Engineer: The target is a PA domain-containing protein from seed plants: MDRDFPATMKLGNGRTITGVSLYRGRMKLSTNKQYPVVYLGSNSTIHNPSSLCLEGTLDRRVVAGKIVICDRGISPRVQKGEVVKEAGGVGMILANTAANGEELVADCHLVPAVAVGENEAKGIKHYASTSPRAMQL

The starting nanobody, numbered sequentially along its chain, is: QLQLVESGGGLVQPGGSLRLSCEASGFSIRNRSVGWYRQAPGKQRELVAFIDRGGTPAYADSVKGRFTISRDNAKNTVYLQMNSLRPEDTAIYYCAAFILKRYGYIPYWGKGTPVTVSS

Here is the predicted structure of the unmutated complex.
Amino acid sequence: MDRDFPATMKLGNGRTITGVSLYRGRMKLSTNKQYPVVYLGSNSTIHNPSSLCLEGTLDRRVVAGKIVICDRGISPRVQKGEVVKEAGGVGMILANTAANGEELVADCHLVPAVAVGENEAKGIKHYASTSPRAMQL
Amino acid sequence: QLQLVESGGGLVQPGGSLRLSCEASGFSIRNRSVGWYRQAPGKQRELVAFIDRGGTPAYADSVKGRFTISRDNAKNTVYLQMNSLRPEDTAIYYCAAFILKRYGYIPYWGKGTPVTVSS
């Protein structure tokens, strides 16, 4: 009888991402619609505050209607979800970095969200760079 | 002309303190988020401290408890108080303001102020 809160998301290339979520709000992603996925960071160099989804760094024109990949770190995890929601994002993928490894923490987010480990996050960020779509199962 | 000018860097011994300033001109920092970054030789530039429009700070784990970011909107300036400095804090320190442009937020960078922590 585990108390895990598993969550899954299916990418447009057929891959399923498994993570954790405690989102219980009324905001729901349609299971028959693919949403654009966006990551505003670089894979190689600088911790961009937009990739961390810090307050004042997301633009509605860039993220509205999309699932946003946010790097863990610097700000509280739930605040990142609030920033995404305020910018018009419809969901969030919370990505562990090397500092977090594979440890997942389920949070009560204000937007549909899934937390993923560092290794899975690297794959998702690569996918996001190629005109990506995702849907919640 | 939009400018950010860092000052307050220098040479300091381990355990010492420095206070960096980032003064904006040509635009107001009011209602804008600002970050302090650092770049050591041969390393990637990394975010060390961030302060949002309402004054709420956030820090990288490596500096938490030692560095304090603050803003003074009336002076159009953001500060980084660096205490208990260590040799690994040696870097060029940059500030960046995130300014909304037509297609998204664009960071405006200062030219940097060097900090050396050495015996």

Analyst: Every structure and every verdict on binding here comes from prediction rather than measurement.

Engineer: What do Ala58→Val in the binder's CDR2 and Phe98→Ile in its CDR3 do?

Analyst: Together they are expected to hurt. Neither the start nor this mutant is placed reliably on the target, so contacts cannot say why.

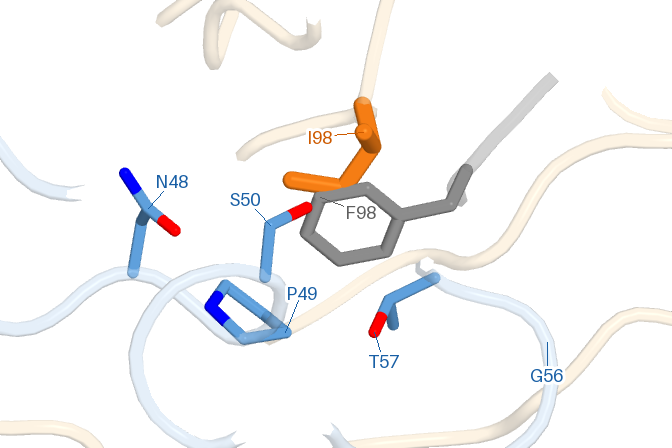
Phe98→Ile near target Asn48, Pro49 and Thr57, with the old side chain gray, the new one orange and target residues blue. Throughout, dashed lines are the polar contacts of just the one model drawn; the text follows the consensus of the predictions, so the two can differ.

Engineer: Back on the starting design, what about Ser33→Thr, Ala58→Leu, Arg102→Lys and Tyr103→Phe?

Analyst: This mutant is predicted to be deleterious. The substitutions are mostly conservative, but its position on the target is uncertain, and none can be blamed individually.

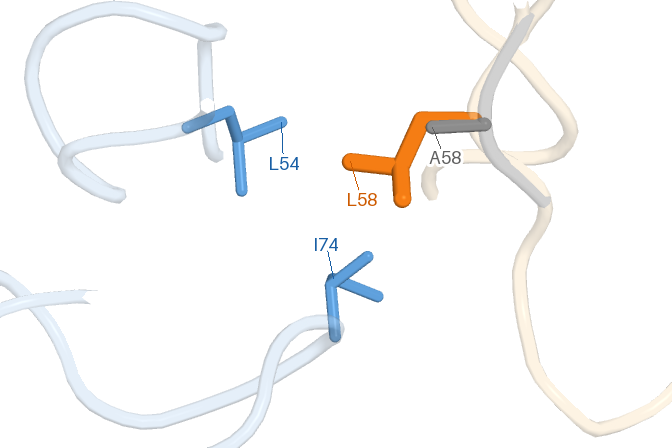
Ala58→Leu near target Leu54 and Ile74, with the old binder laid onto the new pose.

Engineer: And Asp52→Tyr with Arg102→Ala?

Analyst: The pair is expected to hurt. It removes a negative charge from CDR2 and a positive one from CDR3 while adding a bulky ring. With no dependable pose, these effects cannot be untangled.

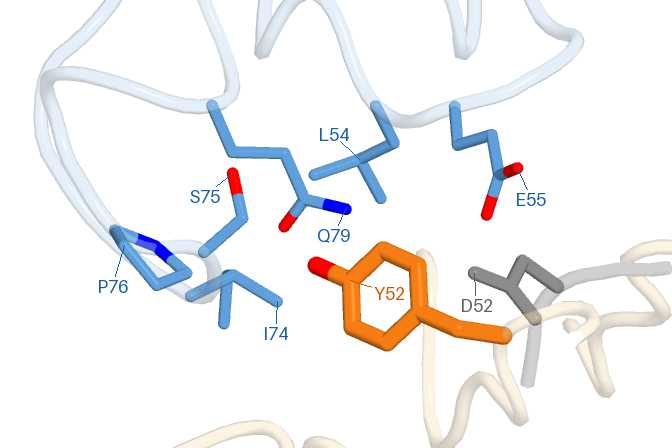
Asp52→Tyr near target Leu54, Glu55 and Ile74.

Engineer: How does Arg53→Leu fare alone?

Analyst: It is predicted to be deleterious. That suggests this CDR2 position prefers a charged or polar side chain to a hydrophobic one, though there are no trustworthy contacts to compare.

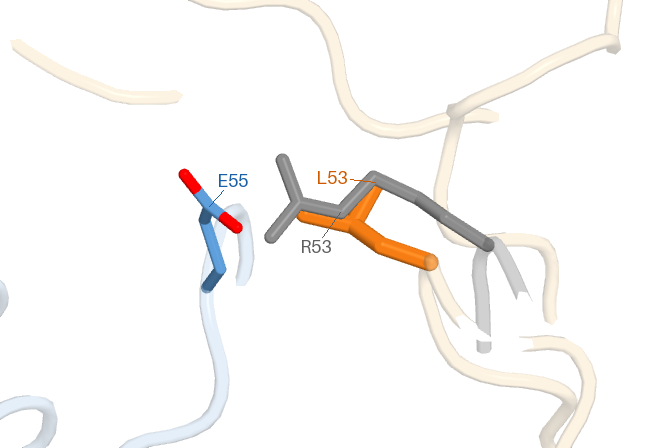
Arg53→Leu near target Glu55, with the old binder superimposed on the new pose.

Engineer: What about Arg102→Lys by itself?

Analyst: It is predicted to be neutral, so the start remains the running best. Both side chains are long and positive, which may make them interchangeable here. The pose stays unresolved.

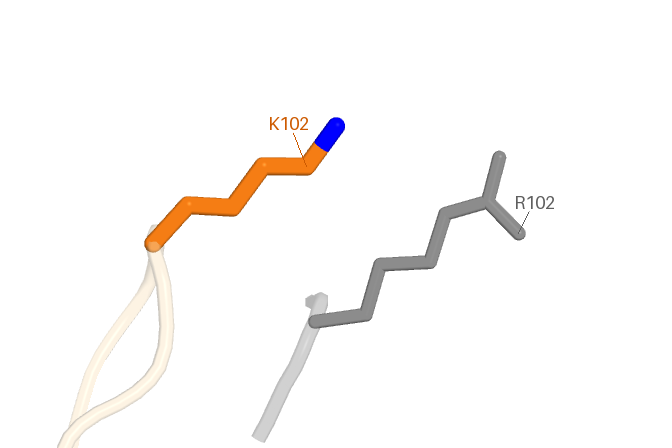
Arg102→Lys, with the old binder laid onto the new pose and no target residue close enough to draw.

Engineer: And Phe98→Lys?

Analyst: That is expected to hurt. A flexible, charged chain replaces an aromatic ring in CDR3, but the docking is too uncertain to show what the exchange disturbs.

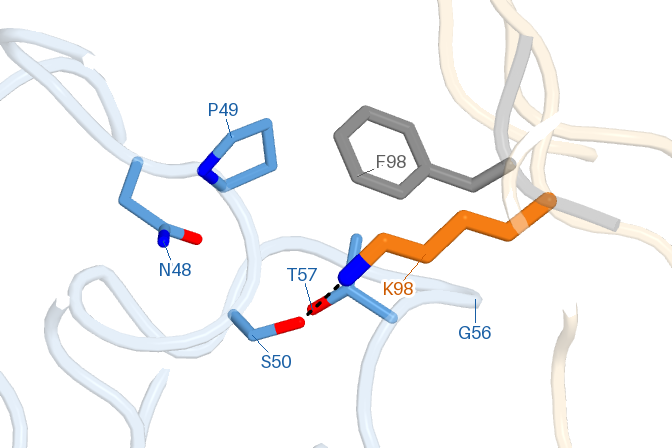
Phe98→Lys near target Pro49, Gly56 and Thr57.

Engineer: Suppose Arg53→Thr, Phe98→Asn, Gly104→Arg and Tyr105→Leu come together.

Analyst: The combination is predicted to be deleterious. It removes two aromatic rings and moves a positive charge from CDR2 to CDR3. The binder still has no settled placement, and the result judges only the whole set.

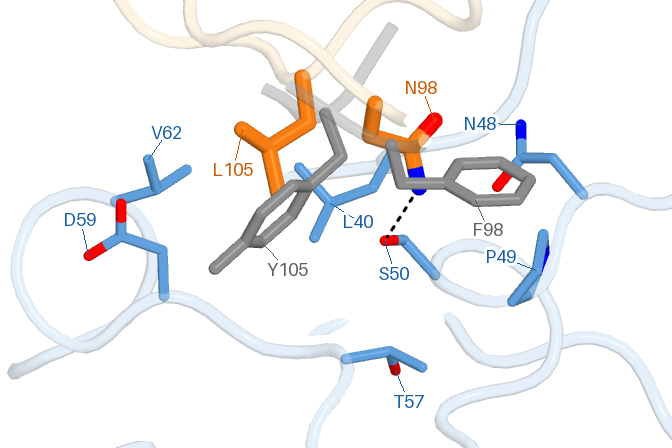
Tyr105→Leu and Phe98→Asn near target Pro49, Thr57 and Asp59, with the old binder overlaid on the new pose.

Engineer: What does Leu100→Phe do?

Analyst: It is expected to make little difference and is not kept. One hydrophobic CDR3 side chain replaces another, and neither has contacts that can be trusted.

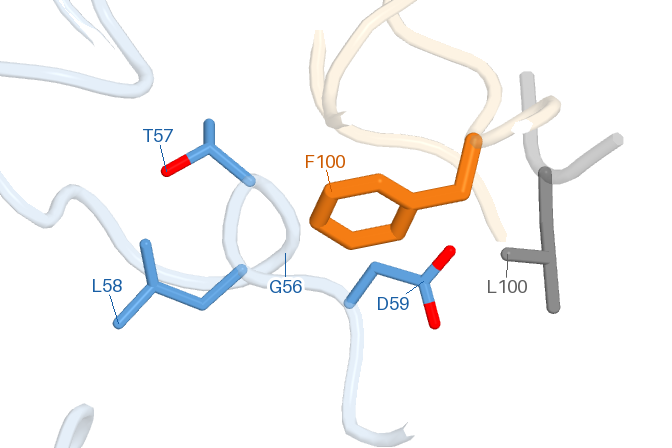
Leu100→Phe beside target Gly56, Thr57, Leu58 and Asp59.

Engineer: How about Phe50→Val, Tyr103→Glu, Gly104→Trp and Tyr105→Thr?

Analyst: These are expected to hurt, leaving the start as the running best. They redistribute aromatic bulk and add an acid to CDR3, but without a reliable pose the cause is unclear.

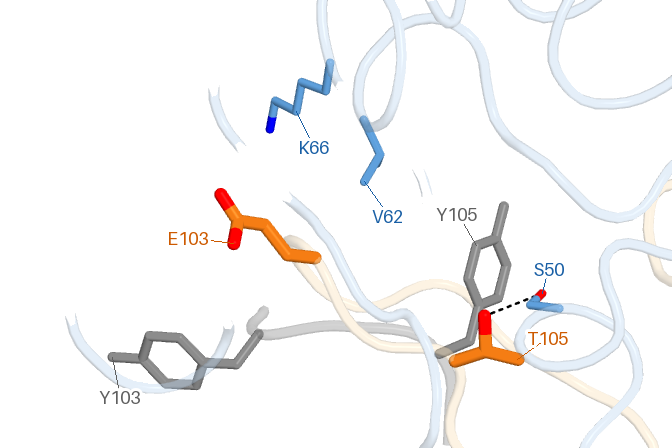
Tyr105→Thr and Tyr103→Glu near target Ser50, Val62 and Lys66, with the old binder laid onto the new pose.

Engineer: And Gly104→Arg alone?

Analyst: It is predicted to be beneficial and becomes the running best. The previously unplaced binder now has a defined pose, with its Arg104 hydrogen-bonding to the backbone of target Leu40. Arginine's long reach may give CDR3 an anchor that glycine cannot. The earlier mutant containing Arg104 carries other substitutions that presumably mask this benefit.

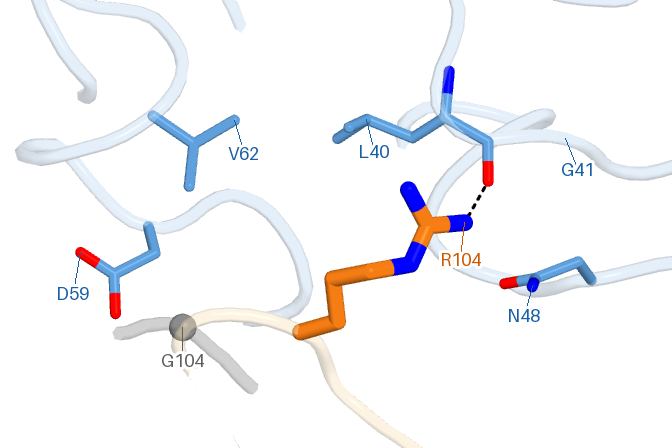
Gly104→Arg near target Leu40, Gly41 and Asp59.

Engineer: With Arg104 carried forward, what does Asp52→Asn do?

Analyst: It is expected to help, and it joins the running best. Binder Asp52 sits close to target Glu55, negative against negative, whereas Asn52 only grazes that residue. A neutral amide of similar size probably relieves the repulsion. Tyrosine also removes the charge, but that earlier mutant adds bulk, loses binder Arg102 and lacks Arg104.

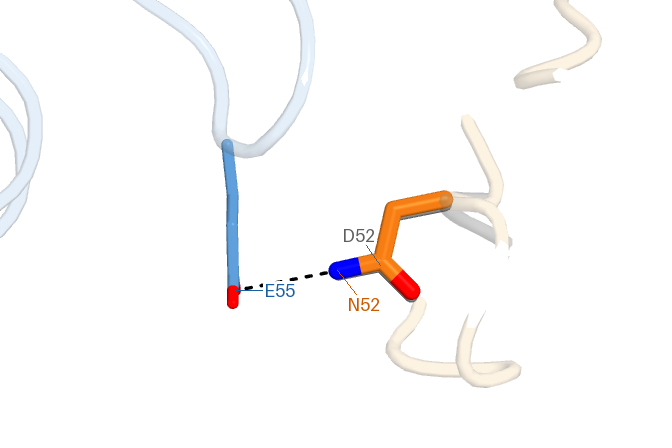
Asp52→Asn beside target Glu55.

Engineer: What about Leu100→Tyr on that design?

Analyst: It is predicted to be neutral, so leucine stays. Binder Leu100 brushes target Asp59 and Arg61, while Tyr100 rests against Asp59 and hydrogen-bonds to it. Binder Tyr37 also gains packing with target Ile46, and binder Asn52 a hydrogen bond to the backbone of target Glu55. The contacts do not explain why these additions bring no gain.

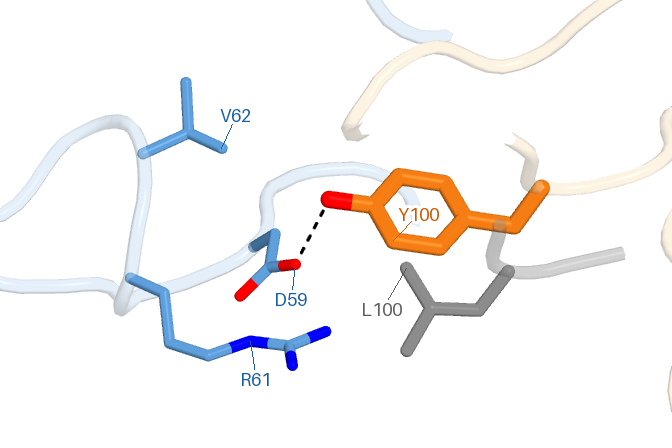
Leu100→Tyr near target Asp59, Arg61 and Val62.

Engineer: How do Ser33→Ile, Ala58→Tyr, Lys101→Arg and Tyr105→Leu fare?

Analyst: As a group they are expected to hurt, and they are dropped. In CDR1, Ile33 meets target Thr57, where serine only skims target Gly56. Alanine's faint contact with target Ile74 gives way to binder Tyr58 packing against target Ile74 and Ser75 and hydrogen-bonding to Glu55 and Gln79. Binder position 101 has no lasting contact either way. Binder Leu105 keeps tyrosine's contact with target Thr57 and adds a hydrogen bond from its own backbone to target Asn48.

Elsewhere, binder Tyr37 and Arg45 reach target Ile46, while binder Phe50 leaves target Pro49. That loss might matter, but the contacts offer no clear explanation.

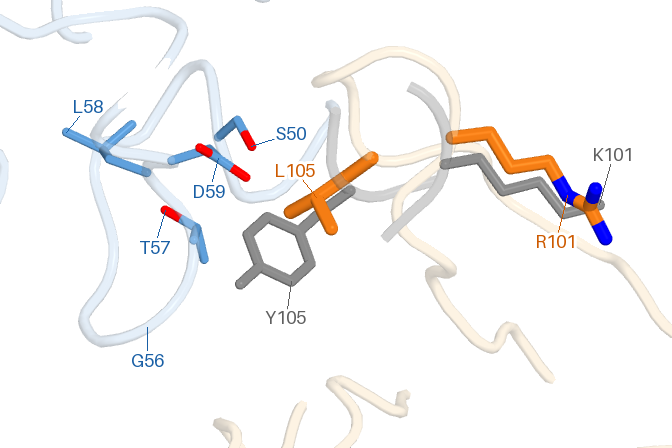
Tyr105→Leu and Lys101→Arg, shown with target Ser50, Thr57 and Asp59.

Engineer: And Asn52→Ser with Phe98→Asn?

Analyst: This pair is predicted to be beneficial and gives the new running best. Binder Ser52 nestles against target Glu55, which asparagine hardly reaches, while binder Asn98 retains just a trace of phenylalanine's packing with target Pro49. Binder Ala58 settles against target Ile74, and binder Tyr103 loses target Val62. Smaller, uncharged side chains may let the loops seat better, although neither substitution can take the credit alone.

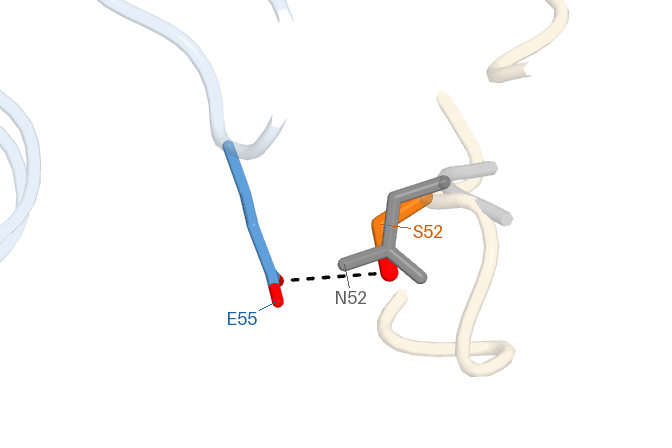
Asn52→Ser beside target Glu55.

Engineer: From there, what does Tyr105→Pro do?

Analyst: It is predicted to be strongly deleterious, so the running best keeps tyrosine. Binder Tyr105 lies against target Thr57 and Asp59, whereas proline meets target Ser50 instead. Binder Asn98 gains packing with target Pro49, apparently too little to compensate. Proline is short and restricts the backbone, so in this loop it may be unable to reach the surface tyrosine covers.

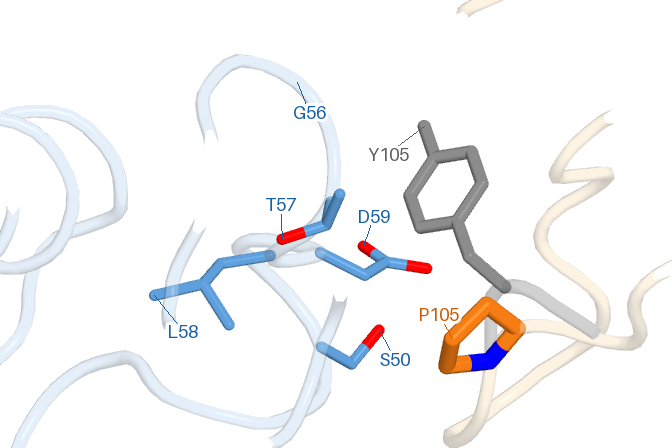
Tyr105→Pro near target Ser50, Thr57 and Asp59.

Engineer: What about Leu100→Tyr, Tyr103→Gln, Tyr105→Pro and Pro107→Ser together?

Analyst: They are expected to help, and all are kept. The pose shifts. Where binder Leu100 contacts target Asp59, Tyr100 lies along target Gly56, Leu58 and Arg60 and hydrogen-bonds to the Leu58 backbone. Binder Gln103 retains tyrosine's contact with target Arg61 and adds packing and a backbone-to-backbone hydrogen bond with target Arg60. Binder Pro105 now covers target Thr57 and Asp59, as tyrosine does, plus Leu58. Binder position 107 makes no stable contact before or after.

Binder Ser33 gains packing and a hydrogen bond with target Glu55, and binder Tyr37 reaches target Thr45. In exchange, binder Leu47 loses target Ile74, and binder Phe50 loses target Pro49 and Thr57.

As single substitutions, Tyr100 is predicted to be neutral and Pro105 strongly deleterious, so context seems to matter. Moving a proline from 107 to 105 may reshape CDR3, but no mutant isolates that effect.

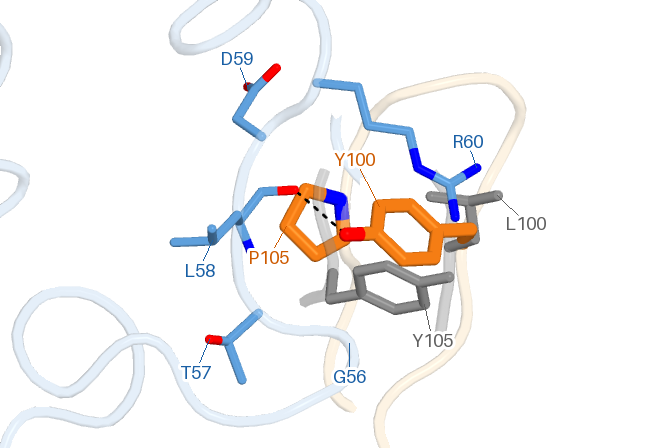
Tyr105→Pro and Leu100→Tyr along target Gly56 to Arg60, with the old binder laid onto the new pose.

Engineer: Which design is best overall?

Analyst: That last mutant: QLQLVESGGGLVQPGGSLRLSCEASGFSIRNRSVGWYRQAPGKQRELVAFISRGGTPAYADSVKGRFTISRDNAKNTVYLQMNSLRPEDTAIYYCAANIYKRQRPISYWGKGTPVTVSS

It differs from the start by Asp52→Ser, Phe98→Asn, Leu100→Tyr, Tyr103→Gln, Gly104→Arg, Tyr105→Pro and Pro107→Ser. Together these are expected to help greatly, though the modelled interface is only moderately certain.

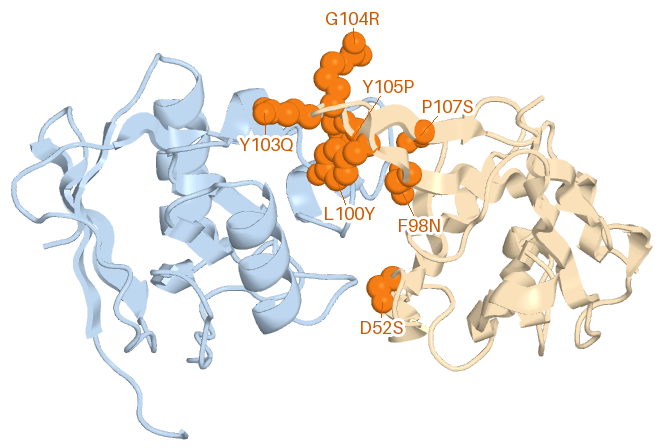
The whole final complex, with the target pale blue, the binder pale orange and side chains that differ from the start as orange spheres.

Engineer: So what does this target want from a binder?

Analyst: The predictions favor a CDR3 that follows target Gly56 to Arg61, combining packing with hydrogen bonds to the backbone. Here the binder uses a small amide at 98, an aromatic hydrogen-bond donor at 100, glutamine at 103 and proline at 105. Arginine is favored over glycine at 104, although in the final pose it lacks its bond to target Leu40 and sits against the like-charged target Arg61, so its value there is uncertain.

Around target Glu55, the predictions favor small, neutral polar side chains at binder 33 and 52, and a positive one at 53, where arginine forms salt bridges with target Glu55 and Glu86. Binder Phe50 covers target Leu54 and Glu55, and binder Ala58 fits against target Ile74 and Ser75. The framework contributes too: binder Tyr37 and Gln44 to Leu47 engage target residues between Asn43 and Pro49, including a backbone pairing of binder Arg45 with target Ile46.

On the binder, the predictions argue against aspartate at 52, leucine at 53, lysine at 98, and proline at 105 without accompanying loop changes. They also caution against choosing a mutant simply because it adds contacts.